Binder design against a RelE/ParE family toxin

The target is a type II toxin-antitoxin system RelE/ParE family toxin from Gammaproteobacteria.

Target sequence: MKTVVETENFEKKSNKIWTESEKEDFITWIAVRYKDGDVISGAQGVRKVRWRQGHSGKSGGVRVIYFNYLDDGEVWLLDIYPKNQQDNIKPTDAKKLKGDAK

Starting binder sequence: EIKINYEDVIIDAEVDEPYSTLPEKYGEMVKGVDFFILDKKGKQLGELRIEGDVNDVDPDEVVKKLKKKYPELKKAGEKFKKKVIKAIEKLKN

Here is the predicted structure of the unmutated complex.
Amino acid sequence: MKTVVETENFEKKSNKIWTESEKEDFITWIAVRYKDGDVISGAQGVRKVRWRQGHSGKSGGVRVIYFNYLDDGEVWLLDIYPKNQQDNIKPTDAKKLKGDAK
Amino acid sequence: EIKINYEDVIIDAEVDEPYSTLPEKYGEMVKGVDFFILDKKGKQLGELRIEGDVNDVDPDEVVKKLKKKYPELKKAGEKFKKKVIKAIEKLKN
Repeated sequence: MKTVVETENFEKKSNKIWTESEKEDFITWIAVRYKDGDVISGAQGVRKVRWRQGHSGKSGGVRVIYFNYLDDGEVWLLDIYPKNQQDNIKPTDAKKLKGDAK
Repeated sequence: EIKINYEDVIIDAEVDEPYSTLPEKYGEMVKGVDFFILDKKGKQLGELRIEGDVNDVDPDEVVKKLKKKYPELKKAGEKFKKKVIKAIEKLKN
């Protein structure tokens, strides 16, 4: 189980999307399933994972952009967006999110 | 720990059409179907994207890819495959 670290960007955006309980459910899951997300080609190991809350309702789910700092035992949450708001993320934008977090 | 008990899970699916709010389109340009493995409470245990139109999705391929991604499903049999088929059929309706 890895330590999950929220960036300032992720914290601000996730607070507008998720209740505290919904965020905790994701954090608990990604701490174990940090390898489940697809590696974004050309983004230096940044990953995208698909997450859906089964009971929450009106939007289809979210995408979470993250990076695994495995030497430190950490998973860094970089960005989040609702599926219906944004289809995908540019590799250059994903790379920038990782760079800005460090 | 997250354990996937393949006899007790719910399999659900969504059509994943490319969409962008920007003038330039990025990322996945091909239609896809997102599959979700959920527990009885609806909490997500896993996820998988299959490229292609929902009408062309082969349930055997979906099961094979899920077993590759989640070794806990290694012994999943026909009951699990029926859950995948049901999820696909629900999307077509």

All structures and effects of sequence changes described here are computed predictions, not measurements.

1. Suppose the starting binder carried Glu47Arg + Glu72Gln. Would it bind the target more poorly? Prediction: Yes, far more poorly. Binder strand residue Glu47 lies against target Val49 and forms a salt bridge with Arg50, while loop residue Glu72 pairs with target Arg33. The variant cannot be placed reliably. Losing these acids and putting a positive charge near Arg50 may both contribute. The starting design remains the current lead.

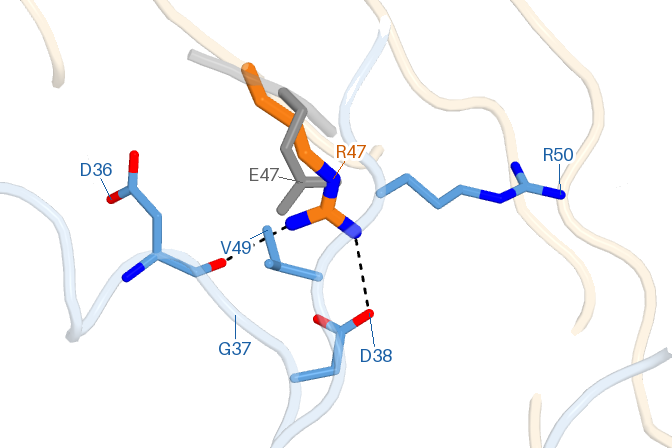
Glu47Arg near target Val49 and Arg50, with the old side chain gray, the new one orange and target residues blue. These views use one predicted model apiece and draw its polar contacts as dashes; the text counts only contacts that most of the models share.

2. Does Glu28Asp + Gln44Ala weaken or strengthen association with the target? Prediction: Weakens it greatly. Binder Glu28 pairs with target Lys48 and Arg50, though it sits near the like-charged Asp38. Binder loop residue Gln44 rests on target Trp51 and hydrogen-bonds to the backbone of Arg50 and Arg52. No dependable complex emerges, perhaps because aspartate has less reach and alanine lacks a polar side chain.

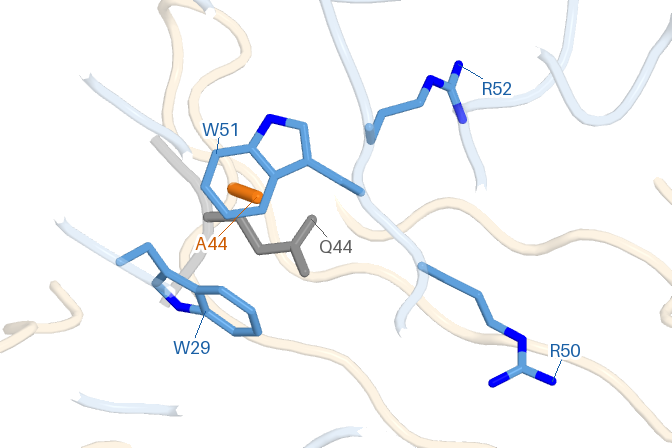
Gln44Ala beside target Trp29, Arg50, Trp51 and Arg52.

3. In what direction, if any, would Asp12Tyr + Glu14Gln move binding? Prediction: Downward. In the binder's first strand, both acids form salt bridges with target Arg52, and Glu14 also reaches Lys83. The variant's placement is uncertain, but neutral replacements plausibly suit this positive patch less well.

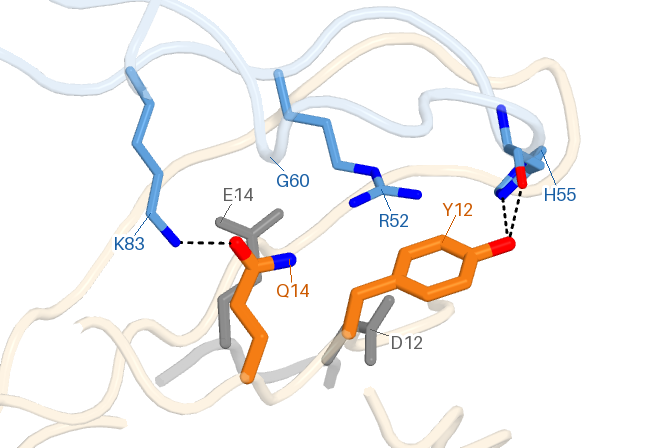
Asp12Tyr + Glu14Gln near target Arg52, Gly60 and Lys83.

4. Determine whether Gly27Pro + Gln44Asp retains, exceeds or falls short of the current lead's binding. Prediction: Falls far short. Binder Gly27 has no stable target contact, and the variant yields no trustworthy arrangement. Proline may distort that loop, or Asp44, unable to donate a side-chain hydrogen bond, may be a poor partner for the target backbone.

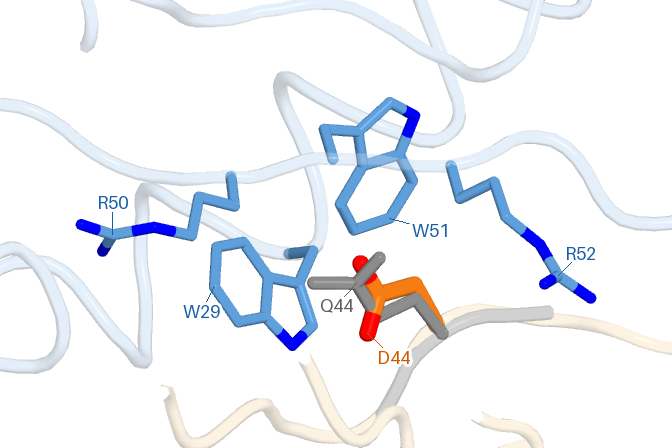
Gln44Asp, laid onto the earlier design's pose, near target Trp29, Trp51 and Arg52.

5. With Ile2Tyr + Gln44Trp, would the design become a poorer binder? Prediction: Yes, a much poorer one. Binder loop residue Ile2 nestles against target Trp29, Val32 and Arg33, and the Gln44 backbone hydrogen-bonds to that same tryptophan. The new contacts cannot be read with confidence, but large rings might crowd either site.

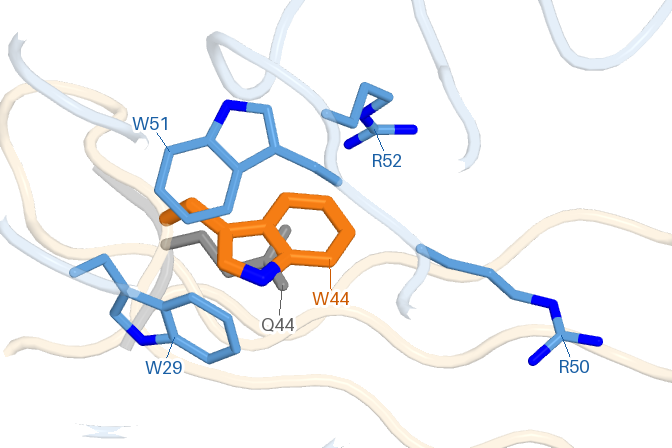
Gln44Trp beside target Trp29, Arg50, Trp51 and Arg52.

6. Does Asp34Gln + Glu72Tyr strengthen or weaken the association? Prediction: Weakens it sharply. Asp34, in the binder's second strand, pairs with target Arg50 and Arg63, and Glu72 with target Arg33. Neither replacement carries a charge, and the complex becomes ill-defined. Which change matters more is unresolved.

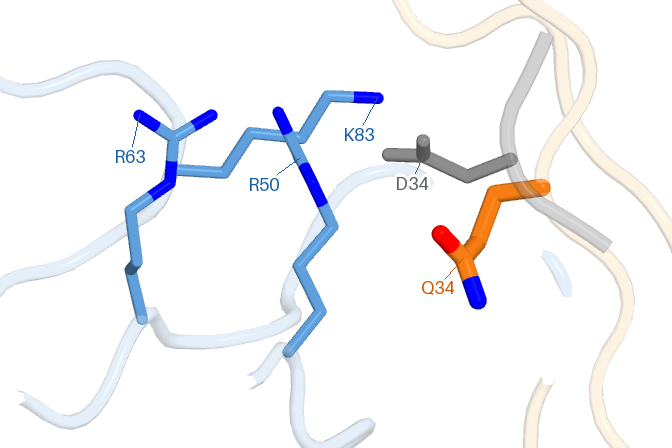
Asp34Gln near target Arg50, Arg63 and Lys83.

7. Which way, if at all, would Asp34Phe + Glu47Ile move binding? Prediction: It stays about where it was. Both binder residues trade their salt bridges for packing against target Arg50. The binder shifts, and its Glu14 swaps a salt bridge with target Lys83 for one with Arg50. Packing along the arginine and this new pairing may compensate, so the acids at 34 and 47 appear replaceable in some combinations. The starting design stays the current lead.

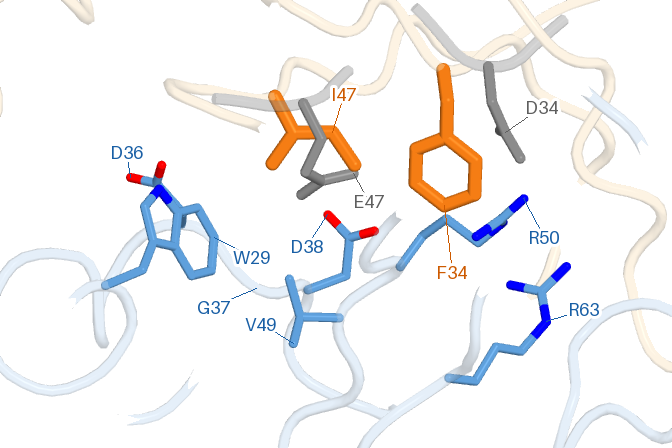
Asp34Phe + Glu47Ile around target Val49, Arg50 and Arg63.

8. Determine whether Pro18Glu + Gln44Thr matches, exceeds or falls short of the current lead. Prediction: Far exceeds it. Binder Pro18, in the first strand, has no lasting target contact, whereas Glu18 forms salt bridges with target Lys48, Arg50 and Arg63. Thr44 lies against target Trp29 and Trp51 and hydrogen-bonds to the Arg52 backbone. The binder shifts, bringing its Tyr19 onto target Ile89 and Lys90. An acid in the basic cluster and a compact polar residue by the tryptophans could both help. Both changes enter the current lead.

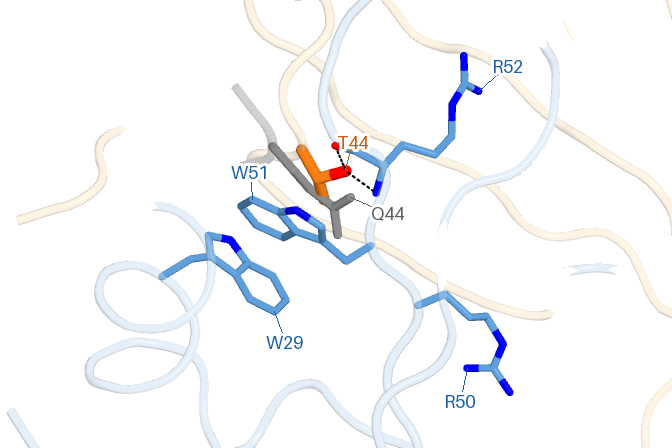
Gln44Thr beside target Trp29, Arg50, Trp51 and Arg52.

9. Suppose Met29Tyr + Arg49Tyr were added. Would binding be poorer? Prediction: Yes, poorer. Binder Met29 only grazes target Asn88, and Tyr29 makes no consistent contact. In the binder's third strand, Tyr49 rests on target Arg50 as Arg49 does, but without the opposing like charges. That looks helpful, so the contacts do not explain the decline.

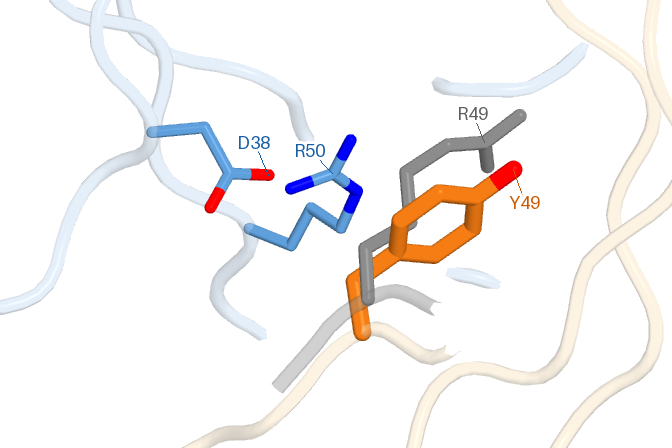
Arg49Tyr near target Asp38 and Arg50.

10. Does Tyr6Pro + Leu22Pro weaken or strengthen the association? Prediction: Strengthens it. Binder position 6 has no regular target contact before or after, and position 22 just brushes target Ser41 either way. Binder Asp12 gains packing on target Arg52, while binder Ile2 loses a backbone hydrogen bond to Arg33. These differences explain little, though prolines may stiffen the two loops in a useful shape. Both changes join the current lead.

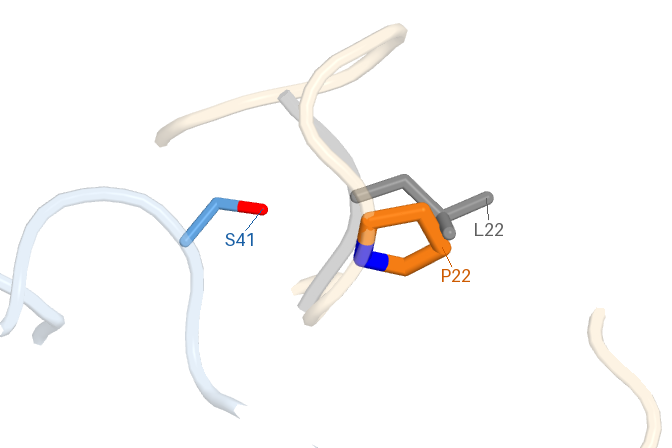
Leu22Pro next to target Ser41.

11. In what direction, if any, would Val15Pro + Glu47Val move binding? Prediction: Steeply downward. Binder Val15 hydrogen-bonds through its backbone to target Lys83, which Pro15 scarcely reaches. Val47 touches target Trp29 instead of Val49 and Arg50. Binder Glu14 switches from target Lys83 to Arg50, and binder Glu18 loses its Arg50 salt bridge. Since trial 7 tolerates isoleucine at 47, suspicion falls on the proline, which lacks a backbone NH, though neither change is tested alone.

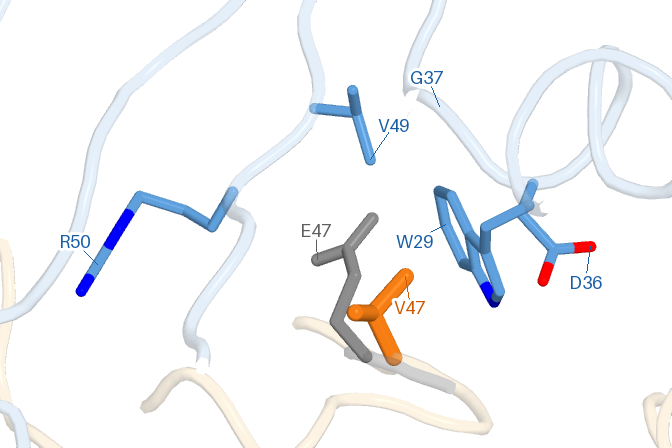
Glu47Val near target Trp29, Val49 and Arg50.

12. Decide whether Glu47Asp + Glu72Asp retains, exceeds or falls short of the current lead's binding. Prediction: Falls short. Binder Asp47 loses the salt bridge with target Arg50 and sits near the negative Asp36, while binder Asp72 no longer engages target Arg33. Charge is conserved, so the shorter reach is the likely problem.

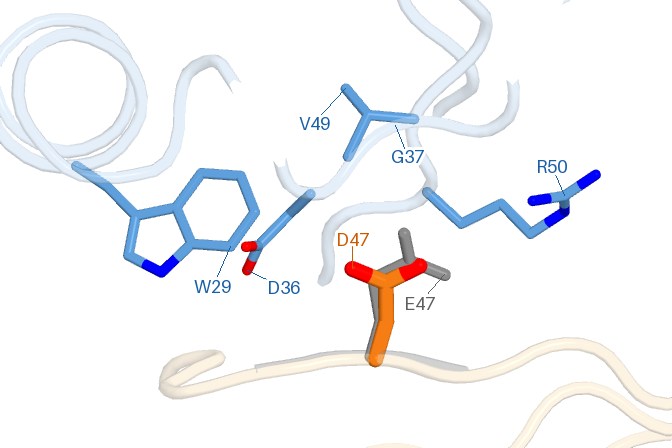
Glu47Asp near target Asp36, Val49 and Arg50.

13. Would Ile4Val + Phe36Val make this a poorer binder? Prediction: Yes, far poorer. Phe36, in the binder's second strand, spreads over target Arg50, Trp51 and Arg52, whereas Val36 reaches only Arg52. Binder position 4 loses just a glancing touch on target Arg33, and the bond from binder Val15 to target Lys83 also disappears. Loss of the broad ring seems the likelier cause.

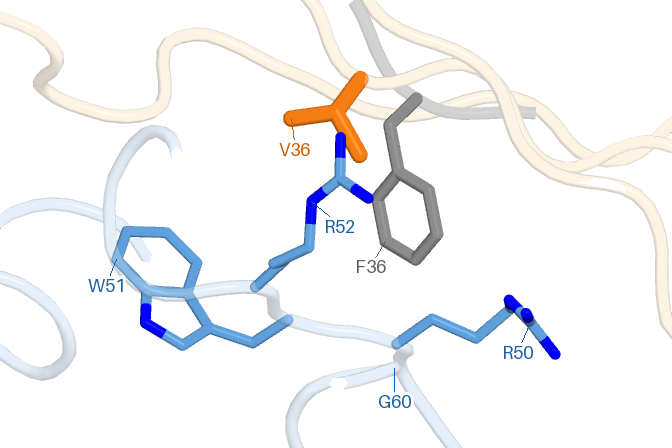
Phe36Val beside target Arg50, Trp51 and Arg52.

14. Does Glu14Arg + Glu18Asp strengthen or weaken the association? Prediction: Weakens it greatly. Binder Arg14 hydrogen-bonds to the backbone of target Gly60 and touches Lys83, but the salt bridges with Arg52 and Lys83 are gone. Binder Asp18 keeps target Lys48 and Arg63 but misses Arg50. Backbone bonds from binder Val15 and Glu17 to target Lys83 and Asn88 also go. Reversed charge and reduced reach probably loosen this strand.

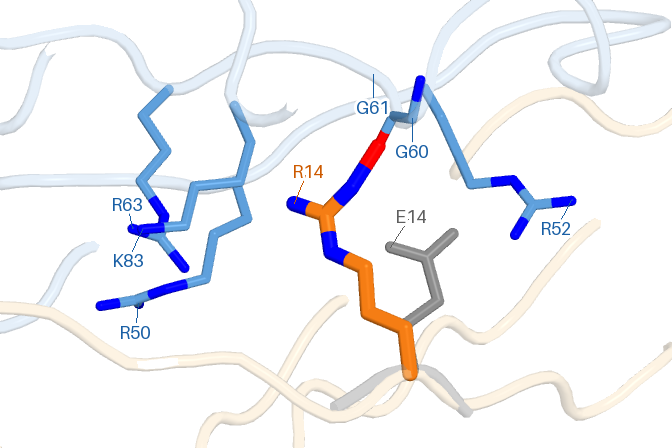
Glu14Arg among target Arg52, Gly60, Arg63 and Lys83.

15. Where, if anywhere, would Phe36Tyr + Leu38Phe move binding? Prediction: Far downward. Binder Tyr36 keeps the phenylalanine's packing and adds a hydrogen bond to target Arg63. At binder position 38, the ring extends leucine's contact with target Arg52 to Gln53 and Gly54. However, binder Lys43 loses its hold on target Asp25, Trp51 and Gln53. The added bulk may displace that loop, outweighing the new contacts.

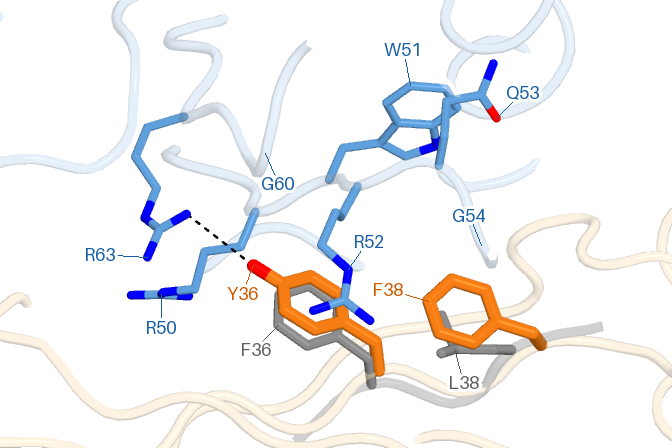
Phe36Tyr + Leu38Phe near target Arg50, Trp51, Arg52, Gln53 and Arg63.

16. Determine whether Glu18Met + Lys41Arg retains, exceeds or falls short of the current lead's binding. Prediction: Falls far short. Binder Met18 rests on target Asn88, giving up the salt bridges with Lys48, Arg50 and Arg63. Binder Lys41 skims target Gly54, whereas Arg41 makes a backbone hydrogen bond with His55. Binder Thr21 also loses its packing on target Asp38 and Ile40. Together with trials 8 and 14, this suggests that the basic cluster favors glutamate at 18.

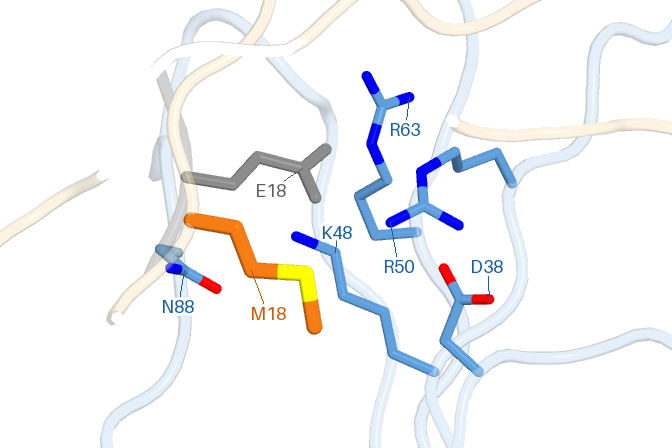
Glu18Met near target Lys48, Arg50, Arg63 and Asn88.

17. Suppose Glu14Arg + Leu38Lys were present. Would the design bind more poorly? Prediction: Yes, much more poorly. Binder Glu14 pairs with target Arg52 and Lys83, and binder Leu38 leans on Arg52. No credible binding geometry is found for the variant, plausibly because both changes bring positive charge toward that arginine.

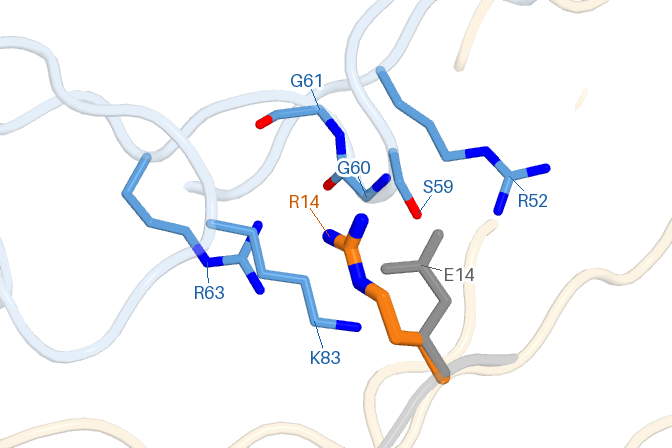
Glu14Arg, laid onto the earlier design's pose, near target Arg52, Gly60 and Lys83.

18. Does Asp12Phe + Thr21Asn weaken or strengthen the association? Prediction: Weakens it greatly. Binder Phe12 loses the salt bridge with target Arg52 and finds no other stable partner. Binder loop residue Thr21 lies against target Asp38 and Ile40 and makes backbone hydrogen bonds with Ser41. In a shifted complex, Asn21 instead meets target Asp25, Trp51 and Arg52, and binder Glu17, Tyr19 and Pro23 lose contacts. Either original residue may help hold the binder in position.

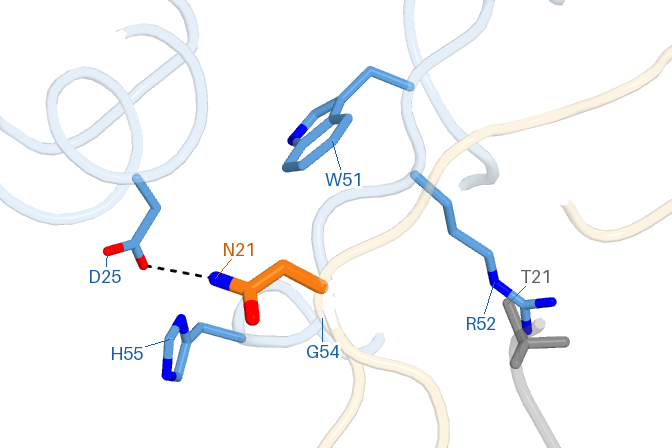
Thr21Asn, with the old binder laid onto the new pose, near target Asp25, Trp51 and Arg52.

The best design overall comes from trial 10 and carries Tyr6Pro + Pro18Glu + Leu22Pro + Gln44Thr. It is predicted to bind far better than the start, with a confidently modelled interface.

Final binder sequence: EIKINPEDVIIDAEVDEEYSTPPEKYGEMVKGVDFFILDKKGKTLGELRIEGDVNDVDPDEVVKKLKKKYPELKKAGEKFKKKVIKAIEKLKN

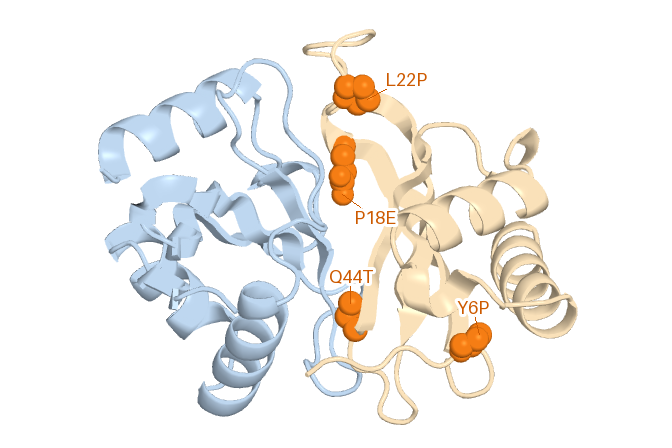
The whole final complex, with the target pale blue, the binder pale orange and side chains that differ from the start as orange spheres.

Because every trial combines changes, the preferences at single positions are inferences. The predictions favor acids facing the target's basic residues: binder Glu18 for Lys48, Arg50 and Arg63, binder Asp12 and Glu14 for the Arg52 and Lys83 patch, and binder Glu72 for Arg33. Binder Asp34 and Glu47 also pair with target Arg50, although phenylalanine and isoleucine together serve about as well in the starting design.

They also favor closely fitted packing: binder Phe36 across target Arg50, Trp51 and Arg52, with Leu38 alongside, and binder Ile2 on target Trp29 and Val32. Binder position 44 suits a compact, polar threonine by target Trp29 and Trp51. Backbone bonds from binder Val15 to target Lys83 and from binder Thr21 to target Ser41 appear worth keeping, as do the binder's loop prolines at 6 and 22.

On the binder, the predictions argue against positive charge at 14, 38 or 47, shortened glutamates, proline at 15, aromatic rings at 12, and alanine, aspartate or tryptophan at 44. They also disfavor shrinking Phe36 or enlarging it together with Leu38, even where that adds contacts.